# Changing side chains on a minibinder for an EFG/EF2 domain protein

The target was a translation elongation factor EFG/EF2 domain-containing protein.

Target sequence: MTAVTATGEAFPPRPVRGVRARYVLQGGCGPFADAVVDFEPWEEGVHLEVAAGATVYGGAASQEGLARYHAALAEGVRAELAEQLPDAMVALALVVRRTGVHDVDTSEYAYRRAGQVAVREVLALLGAGGAGR

Starting binder sequence: SREEAEIRAVIYEAVEARGADPARVEEVFEAMRERMAETGRRRFPFDVKTLLRVAQRWLNIRP

The two are predicted to dock like this:
């Protein structure tokens, strides 16, 4: 019998912090996205937030450009969760701690892919703490 | 404050239901409050059932 809790199948089942959302093509040519995010239990949905002390590295980006990258990151997270956990109640704050920017290679596409990577990283971390494969 | 007292009461319900140490109430409250301050989340989830479900997941924190 599994432990009796009121949380049900809400994702994430606990805070998962310092998650690397990285999509970088080997060889240095092509898409670049690199962020650090936290997945924290919260209200239903994926609530994108930027930490008060969040940093940007690599290059310059306007506030509007960063907002588009972060929105793409959140969309990648939503899409991957819908695919991997179609029956789970997704209820989290996605907190951006760090955003990497490359003047040429960073794009909304790259950040959407980085969001998908972040979800896979979280699931791996949660699986490593549990029964494994 | 009155809001904070209500929040602690909900966290207490989650702690009690799990049979955990009552000291965990302040531990969870302070952890959530600190993270909210760092992340721009200005309020706890406003509905009691949502807050209870959130608190229960925060109780799963491991150092």
């Amino acid at each position: 019998m599994t432990a009796v809790t009121a949380t049900g199948e809400a994702f994430p089942p606990r805070p998962v912090r310092g998650v690397r959302a990285r999509y970088v093509l080997q060889g240095g040519c092509g898409p670049f996205a690199d962020a650090v995010v936290d997945f924290e239990p919260w209200e239903e949905g994926v609530h994108l937030e930027v930490a008060a002390g969040a940093t940007v590295y690599g290059g310059a980006a306007s506030q509007e450009g960063l907002a588009r990258y972060h929105a793409a990151l959140a969309e990648g997270v939503r899409a991957e969760l819908a695919e991997q956990l179609p029956d789970a109640m997704v209820a989290l704050a996605l907190v951006v701690r760090r955003t990497g920017v490359h003047d040429v290679d960073t794009s909304e596409y790259a950040y959407r892919r980085a969001g998908q990577v972040a979800v896979r990283e979280v699931l791996a971390l949660l699986g490593a703490g549990g029964a494994g494969r | 404050s009155r809001e904070e007292a209500e929040i602690r009461a909900v966290i207490y319900e989650a702690v009690e239901a799990r049979g955990a140490d009552p000291a965990r109430v302040e531990e969870v409250f302070e952890a959530m409050r600190e993270r909210m301050a760092e992340t721009g989340r200005r309020r706890f989830p406003f509905d009691v059932k949502t807050l209870l479900r959130v608190a229960q997941r925060w109780l799963n924190i491991r150092p």

All structures and binding outcomes here were predicted by computer, and none was measured.

## Candidate 1: F46K and W58Y

With F46K and W58Y, predicted affinity was higher than for the starting design. In the binder's third helix, W58 had rested against target P15, E40 and P41 and hydrogen-bonded to the P41 backbone. Tyrosine kept both proline contacts and hydrogen-bonded to E40 instead, while binder R35 gained packing against target D38. Binder loop position 46 had no lasting target contact before or after, so the tyrosine seemed the likelier contributor, though it was not tested alone. Both changes were kept in the new incumbent.

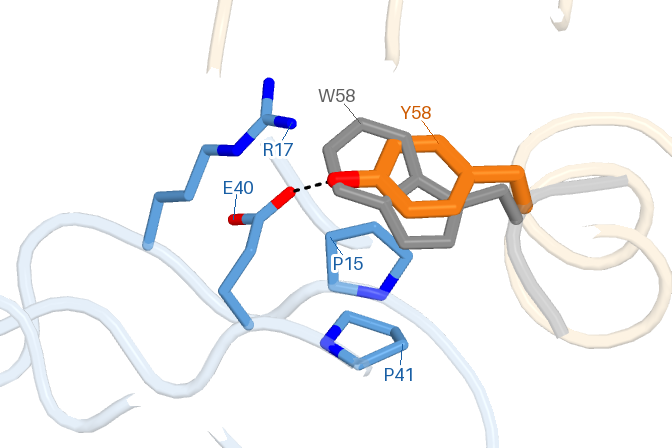
W58Y, with the old side chain in gray, the new one in orange and target P15, R17, E40 and P41 in blue. Each close-up shows one of several predicted models, with close polar atoms joined by dashes; the text counts only contacts that most of the models share.

## Candidate 2: E13A and E34R

E13A and E34R made predicted affinity much lower than the incumbent's. Neither glutamate, in the binder's first and second helices respectively, had touched the target consistently, yet the candidate could not be placed reliably. The contacts did not explain this result, and both changes were dropped.

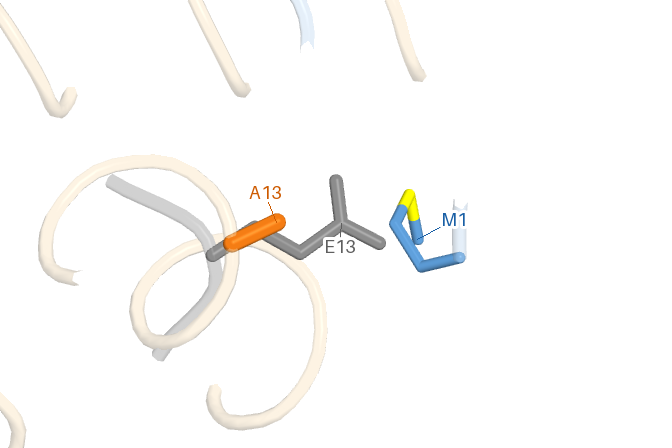
E13A, shown with target M1.

## Candidate 3: R35I and N60H

Predicted affinity was far lower after R35I and N60H. From the second helix, binder R35 had formed salt bridges with target D38 and E40, despite lying near the target's positive R17 and R97. Binder N60 had hydrogen-bonded to the backbone of target P13. No dependable binding mode emerged, perhaps because isoleucine offered no charge to the acidic pair.

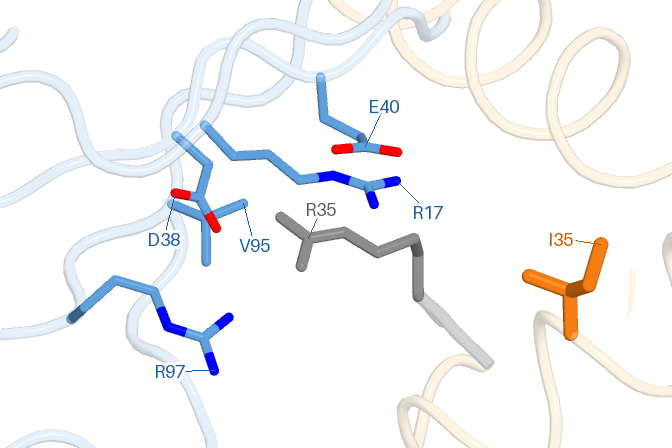
R35I overlaid on the earlier design's pose, near target R17, D38, E40 and R97.

## Candidate 4: P45E and N60T

Pairing P45E with N60T lowered predicted affinity sharply. Binder loop residue P45 had lain against target W42 and E43. The new complex was too uncertain to read, but glutamate might have repelled E43, and the shorter threonine might have missed the backbone of target P13. The incumbent stayed.

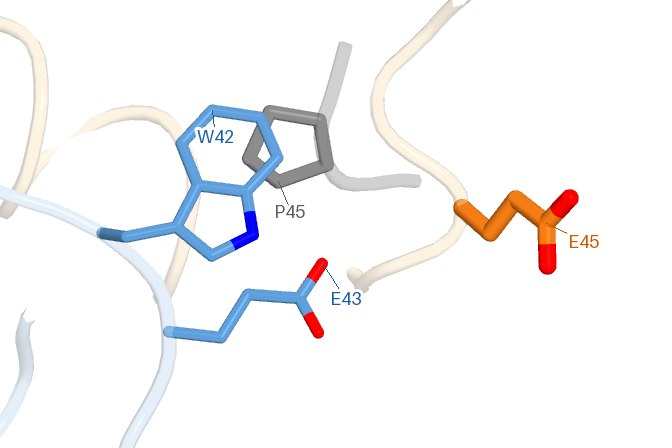
P45E placed on the earlier design's pose, beside target W42 and E43.

## Candidate 5: R41W and R43H

The loop changes R41W and R43H gave much lower predicted affinity. Binder R41 had leaned on target W42 and formed a salt bridge with E49, while binder R43 had paired with target E43. The tryptophan retained only the W42 contact, and the histidine merely grazed that same residue. Both salt bridges were gone, suggesting that aromatic rings were a poor exchange for positive charge near these glutamates.

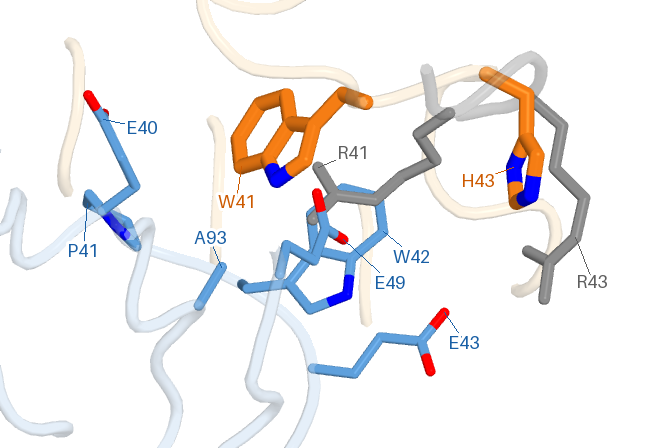
R41W and R43H, with target residues including W42, E43 and E49.

## Candidate 6: R35Y and F44Y

For R35Y with F44Y, predicted affinity fell far below the incumbent's. Binder F44 had only brushed target W42, whereas binder R35 had paired with target D38 and E40. Losing that charge was a plausible cause, but with two changes and no trustworthy placement, it remained an inference.

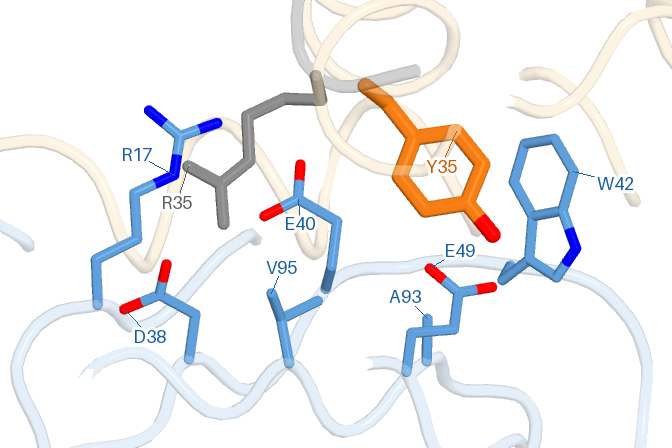
R35Y superimposed on the earlier design's pose, near target D38, E40 and W42.

## Candidate 7: P45I and Y58M

A large drop in predicted affinity followed P45I and Y58M. The binder's position on the target became uncertain. Isoleucine lacked the backbone constraint of proline, which may have shaped the loop against target W42 and E43. Methionine had neither a ring to lay against the target's prolines nor a hydroxyl for its E40.

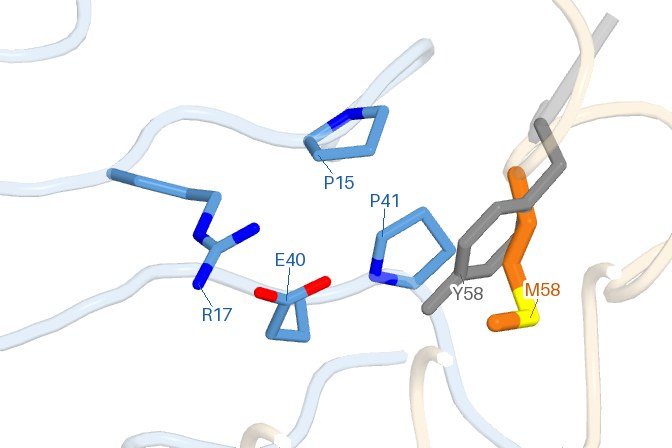
Y58M among target P15, R17, E40 and P41.

## Candidate 8: R57E and Y58R

The candidate carrying R57E and Y58R had far lower predicted affinity. In the third helix, binder R57 had nestled against target A10, P13 and P41 and hydrogen-bonded to the backbones of F11, P12, W42 and A91. Glutamate could not donate such bonds, and arginine at binder position 58 removed the aromatic ring. Either loss might have explained why no convincing complex was found.

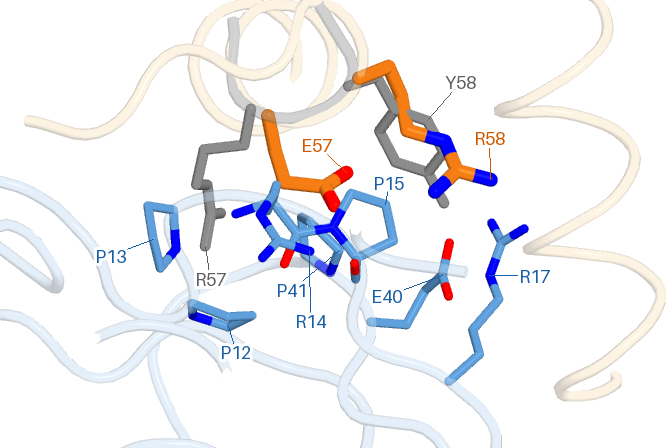
R57E and Y58R overlaid on the earlier design's pose, near target P12, P13, P15, E40 and P41.

## Candidate 9: E38D and Y58F

E38D and Y58F left predicted affinity much lower. Binder E38 had made a salt bridge with target R97 and a backbone-to-backbone hydrogen bond with target A52. Aspartate shortened the side chain by one carbon, and phenylalanine removed the hydroxyl that had bonded to target E40. The new contacts were unresolved, but the result hinted that reach or hydrogen bonding mattered even when charge and aromatic character were preserved.

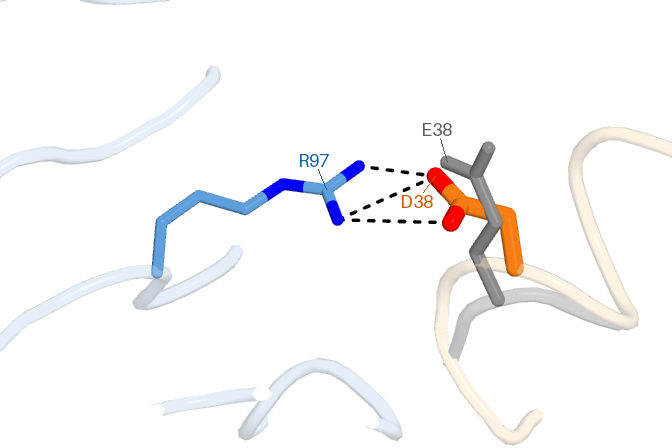
E38D, shown with target R97.

## Candidate 10: R35Q and P45E

Predicted affinity dropped steeply with R35Q and P45E. No reliable arrangement was predicted. Glutamine, though polar, could not form salt bridges with target D38 and E40, and glutamate again risked repelling target E43. Since P45E was never tried alone, its share of the loss was unknown.

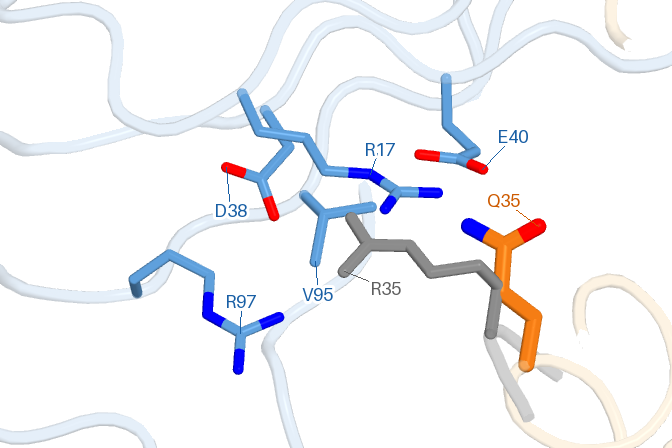
R35Q set on the earlier design's pose, near target R17, D38, E40 and R97.

## Candidate 11: E38K and R57K

Two lysines, E38K and R57K, brought predicted affinity far lower. The model could not settle on a placement. Reversing the charge at binder position 38 probably turned attraction to target R97 into repulsion. Binder K57 stayed positive but lacked arginine's broad, flat guanidinium group, which suited bonding to several backbone carbonyls at once.

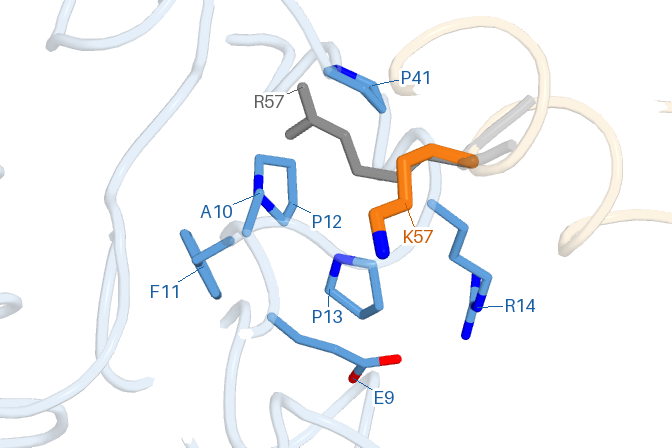
R57K, with target residues including A10, F11, P12, P13 and P41.

## Candidate 12: R43T and I61K

With R43T and I61K, the predicted affinity was much lower. Threonine could not preserve the salt bridge to target E43, and lysine put a charge where binder I61 had made a nonpolar contact with target P15. Either could have hurt, and the modelled complex was too doubtful to separate them.

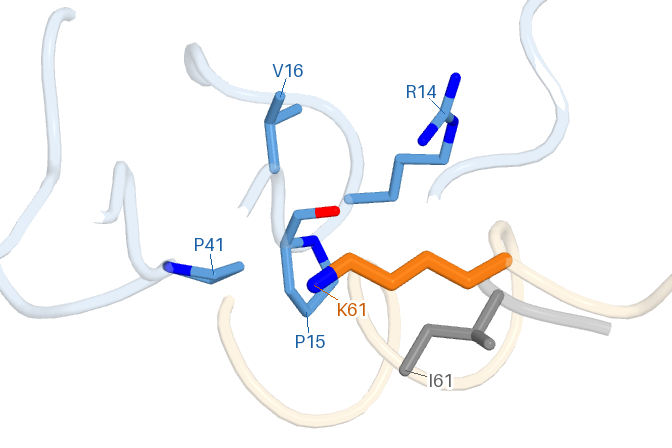
I61K superimposed on the earlier design's pose, beside target R14, P15, V16 and P41.

## Candidate 13: R35K and R57F

Combining R35K and R57F greatly lowered predicted affinity. The candidate had no well-defined binding mode. Lysine kept a positive charge for target D38 and E40, though with less reach, while phenylalanine could supply none of the hydrogen bonds that the side chain of binder R57 had offered the target backbone.

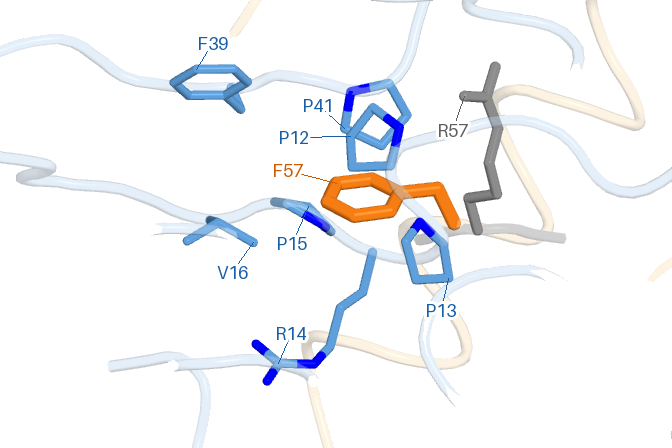
R57F placed on the earlier design's pose, near target P12, P13, P15 and P41.

## Candidate 14: L52R and R53G

L52R and R53G, both in the third helix, made predicted affinity higher. Binder position 52 had no persistent target contact in either form, and glycine gave up the contact between binder R53 and target M89. Elsewhere, binder N60 gained a hydrogen bond to target E9, and binder M36 lost its packing against target W42. These shifts suggested an indirect adjustment of the interface, but did not clearly explain the gain. The candidate became the incumbent, adding both changes to F46K and W58Y.

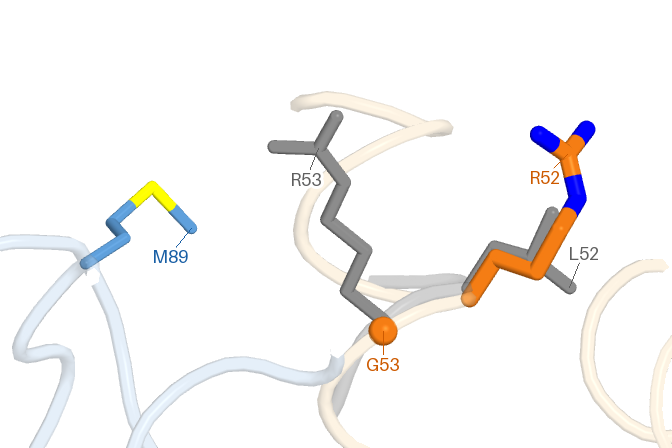
R53G and L52R, shown with target M89.

## Candidate 15: R18A and R57V

Against the new incumbent, R18A and R57V gave far lower predicted affinity. Binder R18, in the first helix, had only skimmed target E9, whereas binder R57 had bonded to the backbones of target P12, W42 and A91. The candidate could not be positioned with confidence, more plausibly because of the short, nonpolar valine than the alanine.

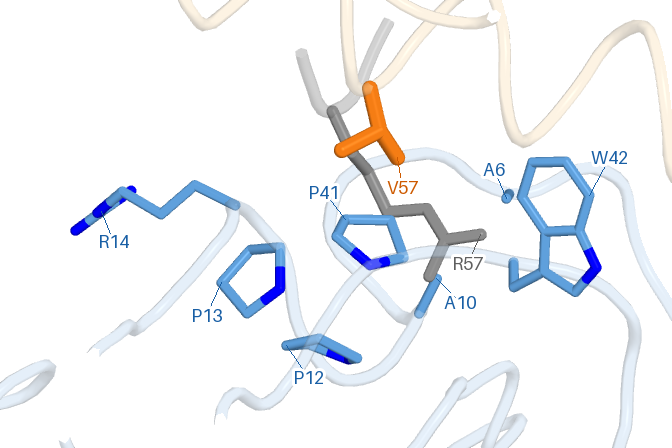
R57V, with target residues including A10, P12, P13, P41 and W42.

## Candidate 16: R57Y and N60Y

Predicted affinity was much lower with R57Y and N60Y. No credible complex emerged. Tyrosine's single hydroxyl was unlikely to replace the bonding network of binder R57, and a bulky ring at binder position 60 may have disrupted the bonds to target E9 and P13. The incumbent was retained.

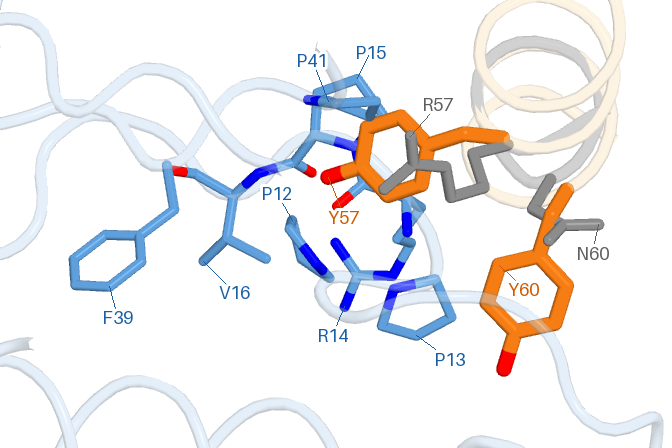
R57Y and N60Y overlaid on the earlier design's pose, near target P12, P13, P15 and P41.

## What the predictions favored

Candidate 14 was best overall, with far higher predicted affinity than the start. It carried F46K, L52R, R53G and W58Y.

Final binder sequence: SREEAEIRAVIYEAVEARGADPARVEEVFEAMRERMAETGRRRFPKDVKTLRGVAQRYLNIRP

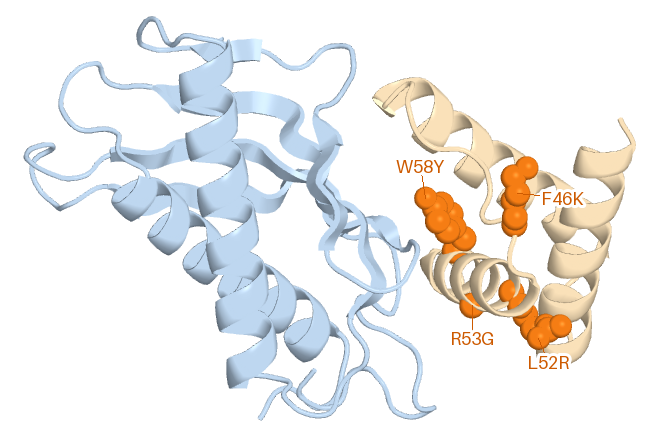
The final complex, with the target in pale blue, the binder in pale orange and side chains that differ from the start as orange spheres.

Because changes came in pairs, preferences at single positions remained inferences. Against the target's proline-rich surface, the predictions favored binder R57 for hydrogen bonds to the backbone, and Y58 for a ring against P15 and P41 plus a hydroxyl for E40. Nearby, the best binder kept a small polar N60 and nonpolar V54 and I61, with its loop P45 against target W42.

They also favored complementary charges: binder R35 for target D38 and E40, binder R41 for target E49, and binder E38 for target R97. Binder T39 and R42 added packing against target V95 and W42, respectively.

The changes to avoid, by these predictions, were those that replaced binder R57, removed or reversed the paired charges, or put a charge at binder P45 or I61. Even conservative replacements at the interface appeared only in candidates with much lower predicted affinity, apart from W58Y. The other accepted changes, at binder positions 46, 52 and 53, left side chains without steady target contacts, although Candidate 2 showed that lying outside the interface did not guarantee tolerance.